The target was a TrmB N-terminal domain-containing transcription regulator from Thermofilum, possibly a single domain of the full protein.

Target sequence: MSEFRDAVEVLRKLGFSDYEAKAYAALLAMGELTPREISSATNIPYTKVYDALKKLEARGWAMVVSRSPLVYAPKKVEEAIAIEKRKIEERLKEAEEKLKTLEKAGSVATGIYVIRNFTALIKAIRNLLADSSEVYMVISSERLFENIKSLVSKGKIKGVIDIDMQAPRYGEWRKAQLNSPLDIIIADSSKLILHFSLLSLHEKTSGVLVLDREIASAATEYFMRIWKNAENPGMAESI

The binder was a 113-residue nanobody that began as: QVQLVESGGGLVQPGRSLRLSCAASGYIYLIGLAAWYRQAPGKQRELVASINLEDSTNYADSVKGRFTISRDNGKNTVYLQMNSLKPEDTAVYYCNVGLGNYWGQGTQVTVSS

Predicted starting complex, target first:
Amino acid sequence: MSEFRDAVEVLRKLGFSDYEAKAYAALLAMGELTPREISSATNIPYTKVYDALKKLEARGWAMVVSRSPLVYAPKKVEEAIAIEKRKIEERLKEAEEKLKTLEKAGSVATGIYVIRNFTALIKAIRNLLADSSEVYMVISSERLFENIKSLVSKGKIKGVIDIDMQAPRYGEWRKAQLNSPLDIIIADSSKLILHFSLLSLHEKTSGVLVLDREIASAATEYFMRIWKNAENPGMAESI
Amino acid sequence: QVQLVESGGGLVQPGRSLRLSCAASGYIYLIGLAAWYRQAPGKQRELVASINLEDSTNYADSVKGRFTISRDNGKNTVYLQMNSLKPEDTAVYYCNVGLGNYWGQGTQVTVSS
Repeated sequence: MSEFRDAVEVLRKLGFSDYEAKAYAALLAMGELTPREISSATNIPYTKVYDALKKLEARGWAMVVSRSPLVYAPKKVEEAIAIEKRKIEERLKEAEEKLKTLEKAGSVATGIYVIRNFTALIKAIRNLLADSSEVYMVISSERLFENIKSLVSKGKIKGVIDIDMQAPRYGEWRKAQLNSPLDIIIADSSKLILHFSLLSLHEKTSGVLVLDREIASAATEYFMRIWKNAENPGMAESI
Repeated sequence: QVQLVESGGGLVQPGRSLRLSCAASGYIYLIGLAAWYRQAPGKQRELVASINLEDSTNYADSVKGRFTISRDNGKNTVYLQMNSLKPEDTAVYYCNVGLGNYWGQGTQVTVSS
């Protein structure tokens, strides 16, 4: 019966054993049942039905309504789901608390992560931009800029690009003759990505992700000095 | 209150077929366990066929390969397809639903020349 099979499959995805799922679905379909009646209505062996019902009762999804003879009833679906929601929420809260404690105990690293290739660099920048409300950029690499400029579509953006590059339509941009081999993307004064556009010491290193507020703040001060000295693009000479 | 109405019985010649229907009415939304029983004159009522929630079927040895139980939950109806009927199949056939809680009044099947 398709309705029964669908119910069993959904319950198994919620972590019920096969026999638990079949027993609960039988109770929903037929109402109050004895263990023998559940075994007759399903392919659950009689020797396994009692254990499945005890587990359902312990989970709060079935209840005993008589003991002579032994009769079970299903918890209503809405109430049973509410029980599971509460349990899952409690587990997630406890997991977060204990995992954060372990994270602290592990001695916090500086939050500096090597980015090993250009594809990973673009992904890191995409994620940084997606999660941020204020972004500052200094970009001298045309290759990098061409790969990320379409990602500049929201938030407060200030950027300095090389004099030979074209600013995107979105954001506030200035131009300067950039003599540094360093591209910088700073998000929310709390994290940044560095790209070494002219450095080729190792083929396996394209940049660094820094998740450190003090370093990001220092980088922000550096950006502001470059920003102040950069040419204002308000020269409508570009027609 | 659940009411069961059997239909499809009658007089037929040996080797012919009949299809019995059992329509359930009232507060029964799903026929999870259903069975057909029969009772011949002077004999005890015997299980002919059953079907459970998982579509597992059981048949009496005397009808295996000739009879087929099925159900349509959308119509709240259980069927018994009876092929290659024999005089020994002559009986009153009863529908049973809900693990013996609900019985029909029966329908006569007579197989005779």

Numbering is sequential along each chain and follows no antibody scheme. The site on the target combined helical residues, including F4, K22, A26, A29, M30, E37, S40 and A41, with loop residues M1, G31 to L33, and T42 to I44. All structures and binding outcomes described here were computed, not measured. Each variant was made from the running best, initially the starting design, and compared with it.

## Variant 1: L53F+E54D

L53F+E54D, in the binder's CDR2 loop, was predicted to strongly disfavor binding. Binder L53 had nestled among target M1, F4, A26, M30 and A41, while binder E54 had formed a salt bridge with target K22. The variant could not be placed reliably on the target. A bulkier ring or a shorter acid could each have spoiled the fit, but this pair did not separate their effects.

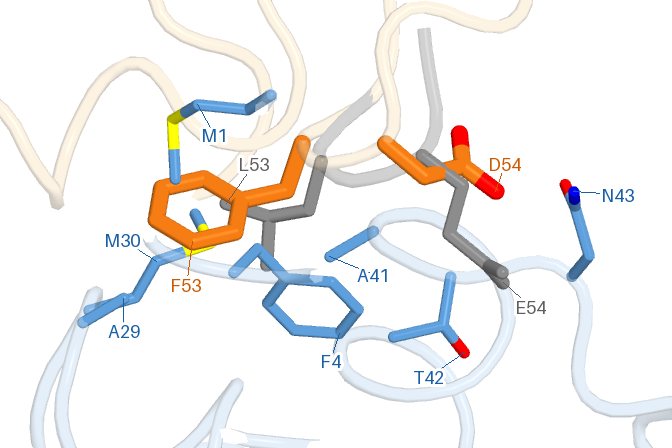
L53F+E54D laid onto the earlier pose near target F4, M30, A41 and N43, with old side chains gray, new ones orange and target residues blue. The close-ups each come from a single predicted structure, whose polar contacts are dashed; some don't hold up in repeat predictions, and the text doesn't count them.

## Variant 2: L53A

Given L53A, the binder was expected to bind the target worse. Alanine kept the backbone hydrogen bond to target A41, but of leucine's packing partners it retained only target F4. Binder D55, R71 and N73 also lost their hold on target M1, although binder I31 gained contact with target F4. A methyl group was probably too small to fill this hydrophobic patch.

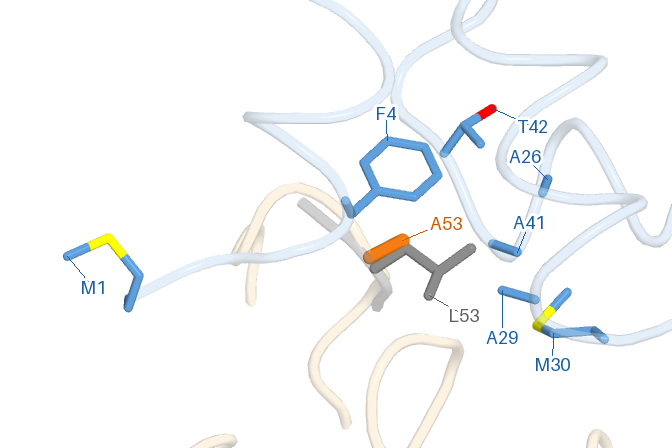
L53A beside target M1, F4, A26, M30 and A41.

## Variant 3: E54D+N58D

Once E54D+N58D was made in CDR2, the binder was predicted to bind far worse. Besides its salt bridge, binder E54 had rested against target F4 and T42 and hydrogen-bonded to the backbone of target N43. Binder N58 had made no lasting contact. No dependable pose emerged, so suspicion fell on the shortened E54, though N58D could not be cleared.

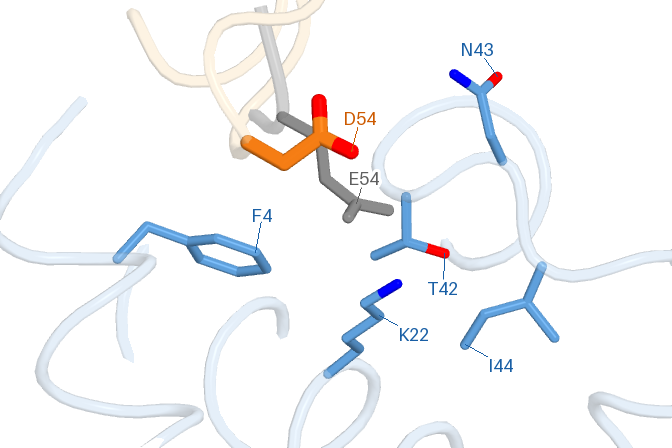
E54D beside target F4, K22, T42 and N43.

## Variant 4: L30W+E54N

The L30W+E54N variant was modelled as engaging the target far less strongly than the running best did. Binder L30, in CDR1, had lain against target M1 and A29, and the new contacts could not be established. Asparagine removed the charge that had paired with target K22, and tryptophan added considerable bulk. Either could have contributed.

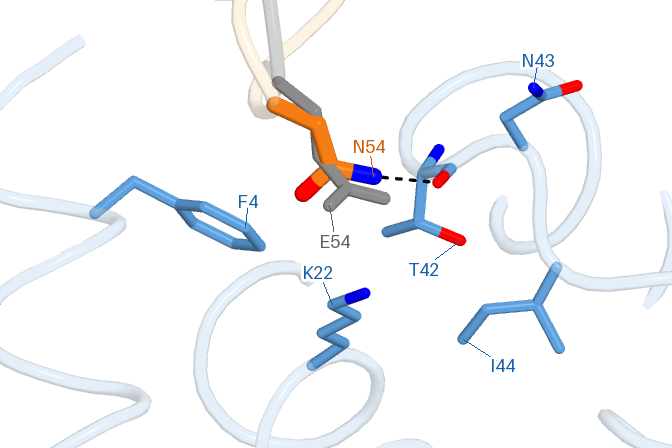
E54N with target F4, K22 and T42 to I44.

## Variant 5: L53T

With L53T introduced, predicted affinity fell steeply. The model found no convincing arrangement of the complex, and here a single mutation was responsible. Threonine is shorter than leucine, branches next to the backbone and carries a hydroxyl, all plausibly ill suited to the nonpolar surface around target F4, A26 and M30.

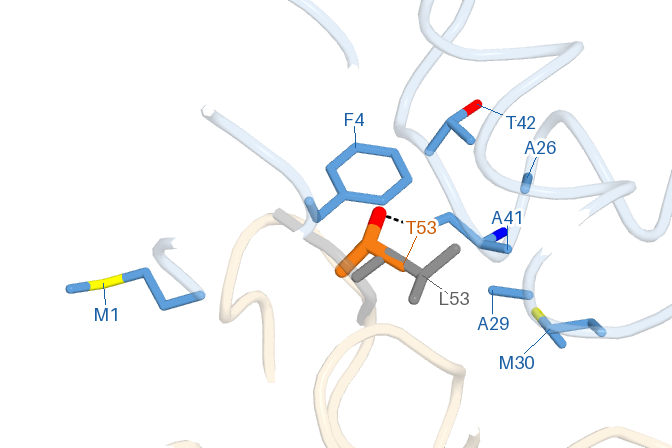
L53T among target M1, F4, A26, M30 and A41.

## Variant 6: E54Q+L99H

The thing to know about E54Q+L99H was that it greatly weakened the computed interaction. Glutamine has glutamate's reach but cannot form its salt bridge with target K22. In CDR3, a more polar ring replaced the leucine that had leaned on target M30 and E37. The lost charge was a plausible cause, but with paired mutations and no trustworthy pose it remained an inference.

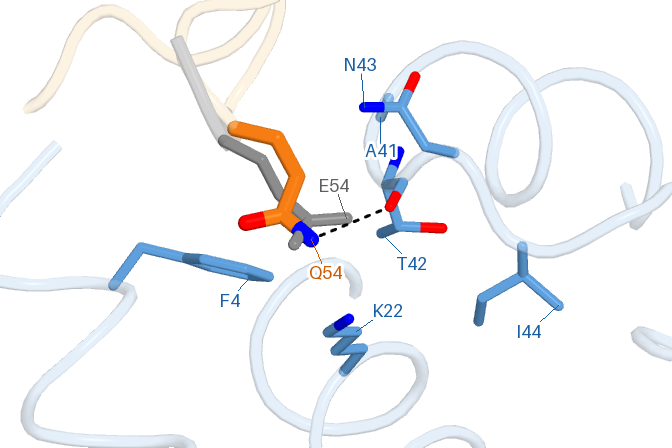
E54Q near target F4, K22, A41 and N43.

## Variant 7: N52M+L53I

N52M+L53I within CDR2 heavily disfavored binding in the prediction. Binder N52 had hydrogen-bonded to target N43 and the backbone of target T42, a role methionine cannot readily fill. Isoleucine kept position 53 hydrophobic but moved its branch point, perhaps disturbing the fit. The variant's placement was too uncertain to show which mattered.

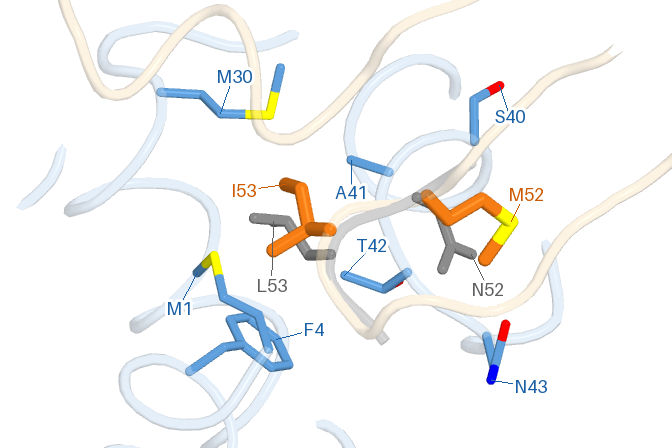
N52M+L53I laid onto the earlier pose, with target F4, M30, A41, T42 and N43.

## Variant 8: L30F+L53T

A binder given L30F+L53T was expected to bind far worse. No reliable pose showed whether phenylalanine could take over binder L30's contacts with target M1 and A29. Since L53T alone had already caused a large predicted loss, the result said little about L30F, except that it brought no rescue.

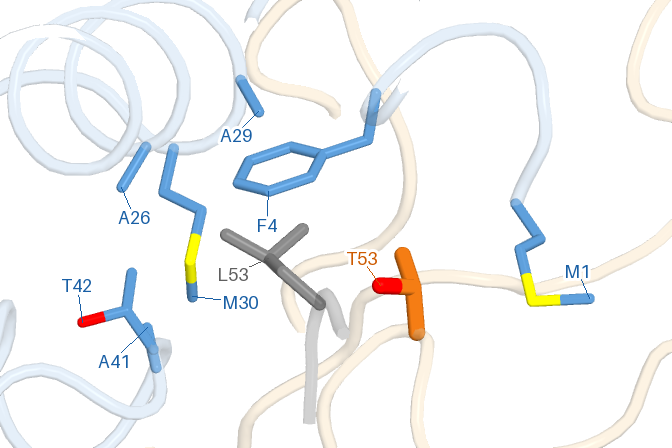
L53T near target M1, F4, A29 and M30.

## Variant 9: G32D+L53N

When G32D+L53N was made, modelled binding became much worse. Binder G32, in CDR1, had no consistent target contact, and the variant had no well-defined pose. A polar amide in place of L53 probably suited target F4 and M30 poorly, although replacing a flexible glycine with aspartate might also have disturbed CDR1. The starting design remained the running best.

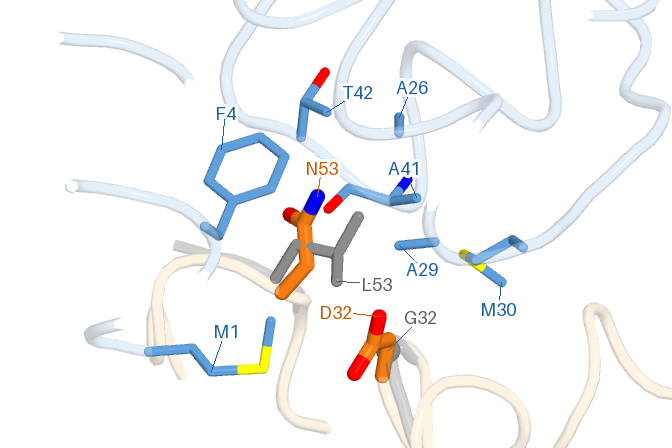
G32D+L53N laid onto the earlier pose, with target M1, F4, A26, M30 and A41.

## Variant 10: G98K

The G98K variant was predicted to engage the target more strongly than the running best did. Binder G98, in CDR3, had only grazed target M30. Lysine hydrogen-bonded to the backbone of target E32 and lay along target L33 and E37. Binder L99 traded target M30 for R36 and S40, and binder N52 gained a hydrogen bond to the backbone of target S40.

The long side chain apparently reached surface that glycine could not. Its positive charge may also have suited these acidic surroundings, though no salt bridge appeared. G98K was carried forward.

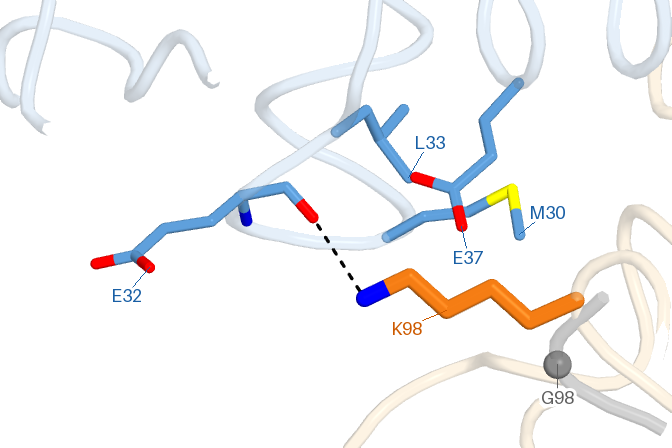
G98K beside target M30, E32, L33 and E37.

## Variant 11: I28T+L30S

With I28T+L30S introduced into CDR1, computed affinity rose. In the running best, binder I28 had rested on target M30, which binder L30 by then merely brushed. T28 made no persistent contact, but S30 settled against target M1 and A29 and formed a backbone-to-backbone hydrogen bond with the latter. Binder Y29 also gained contact with target G31.

Smaller side chains may have let the loop sit closer, though neither mutation could be credited alone. Both joined G98K in the running best.

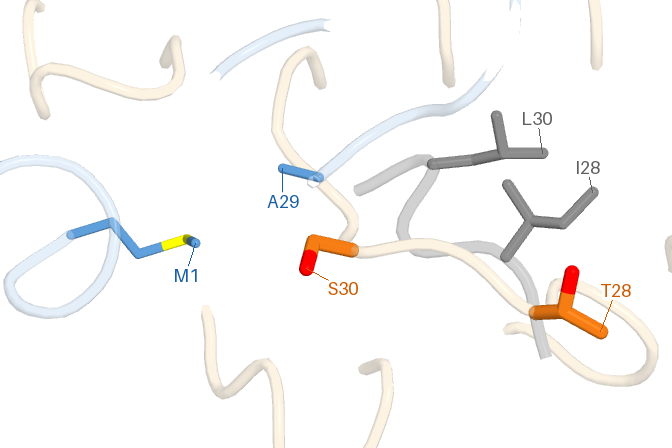
I28T+L30S near target M1 and A29, with the old binder laid onto the new pose.

## Variant 12: Y27F+L53M

The point about Y27F+L53M was that it weakened the predicted interaction. Methionine touched the same target residues as leucine and kept the backbone hydrogen bond to target A41. However, the backbone bond to target M1 disappeared, as did binder S30's contact with that residue. In CDR1, binder Y27 had only skimmed target M30, and F27 had no stable contact. Hydrophobicity without leucine's shape may have been insufficient, but Y27F could have shared the blame.

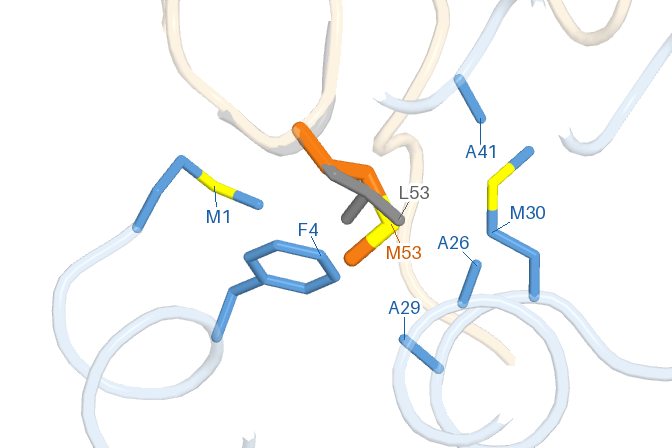
L53M among target M1, F4, A26, A29, M30 and A41.

## Variant 13: N52Y+K98Y

N52Y+K98Y, spanning CDR2 and CDR3, was computed to disfavor binding severely. Binder N52 had been hydrogen-bonded to target S40, T42 and N43, and binder K98 to the backbone of target E32. Large aromatic rings might have disrupted either polar arrangement, but there was no credible pose in which to check.

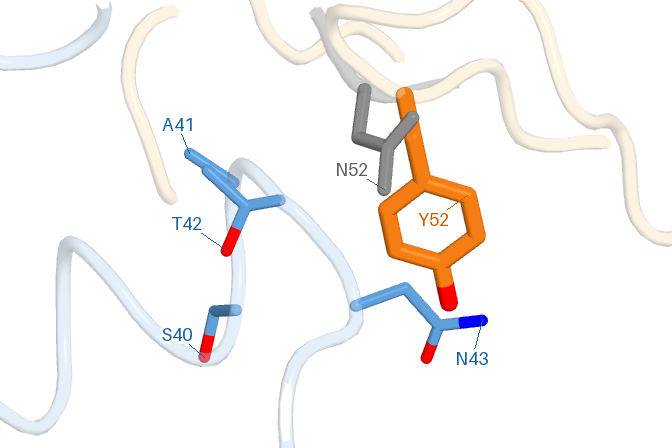
N52Y beside target S40, A41, T42 and N43.

## Variant 14: E54D+K98N

Given E54D+K98N, the binder was expected to bind much worse. These mutations shortened both the acid that reached target K22 and the side chain that stretched to target E32, L33 and E37, also removing the latter's charge. The model could not settle on a placement, so lost reach was a reasonable but unconfirmed explanation.

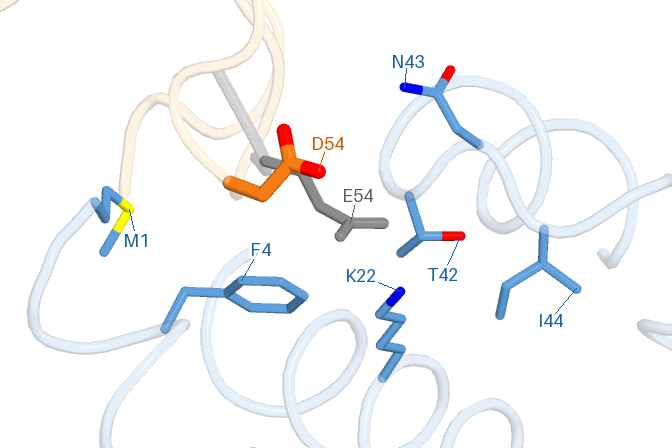
E54D with target M1, F4, K22 and N43.

## Variant 15: L33T

With L33T made in CDR1, the binder was predicted to bind worse. Binder L33 had covered target M30, S40 and A41, whereas threonine offered only a hydrogen bond to the backbone of target S40. Binder N52 lost its bonds to the backbones of target S40 and T42, and binder S30 lost touch with target M1, although binder L99 regained target M30. The new bond apparently did not repay the lost packing and the disturbance nearby.

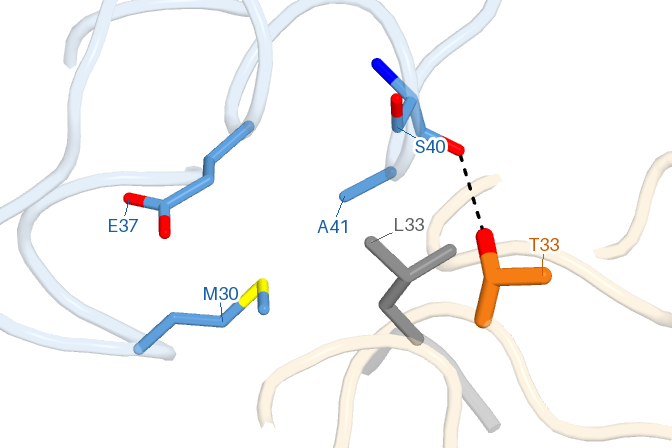
Binder L33T beside target M30, E37, S40 and A41.

## Variant 16: E54D

The E54D variant was modelled as engaging the target far less strongly than the running best did. Aspartate kept contact with target F4 and a hydrogen bond to target N43, but lost the salt bridge to target K22, the bond to the N43 backbone and the rest of glutamate's packing. Binder N52 also lost its bond to the backbone of target T42, and binder L53 slipped off target M30.

Because the charge was unchanged, the missing methylene group pointed to reach as the problem. This suggested that E54D could have been enough to sink the earlier pairs containing it.

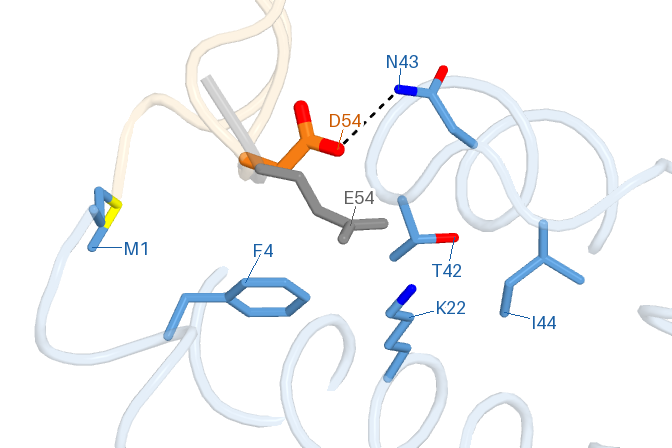
E54D near target F4, K22, T42 and N43.

## The overall best and what the target favored

The best design was variant 11, carrying I28T+L30S+G98K. It was predicted to bind far better than the starting design, with moderate confidence in the modelled interface.

Final sequence: QVQLVESGGGLVQPGRSLRLSCAASGYTYSIGLAAWYRQAPGKQRELVASINLEDSTNYADSVKGRFTISRDNGKNTVYLQMNSLKPEDTAVYYCNVKLGNYWGQGTQVTVSS

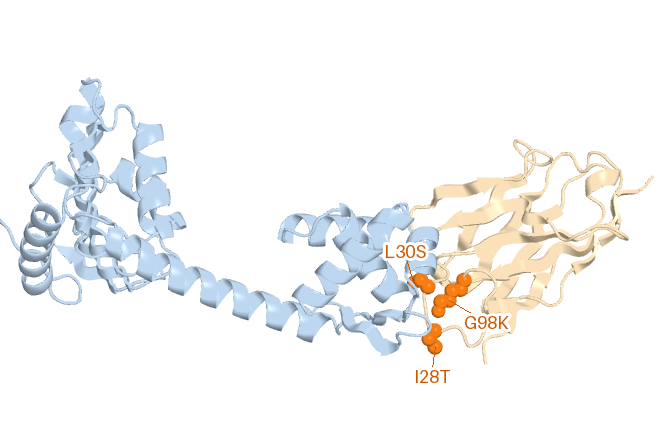
The whole final complex, with the target pale blue, the binder pale orange and side chains that differ from the start as orange spheres.

The predictions favored an interface centred on the binder's CDR2. Leucine at position 53 filled the hydrophobic patch of target M1, F4, A26, A29, M30 and A41, and glutamate at 54 had the length and charge to pair with target K22. Asparagine at 52 supplied hydrogen bonds along target S40 to N43, although it was only ever replaced alongside another mutation.

Around that core, the predictions favored leucine at binder position 33 to cover target M30, S40 and A41, and lysine at 98 to reach target E32, L33 and E37. They also favored small polar residues at binder positions 28 and 30, taken as a pair, with the CDR1 backbone bonded to target A29.

The changes to avoid, by these predictions, were a small or polar residue at binder position 53, a shorter acid at 54 and threonine at 33. Neutral amides at 54, bulkier residues at 52 and other large hydrophobic residues at 53 also fared poorly, though only in paired mutations. Overall, the predictions favored preserving the close fit of CDR2 while adding contacts from the neighbouring loops.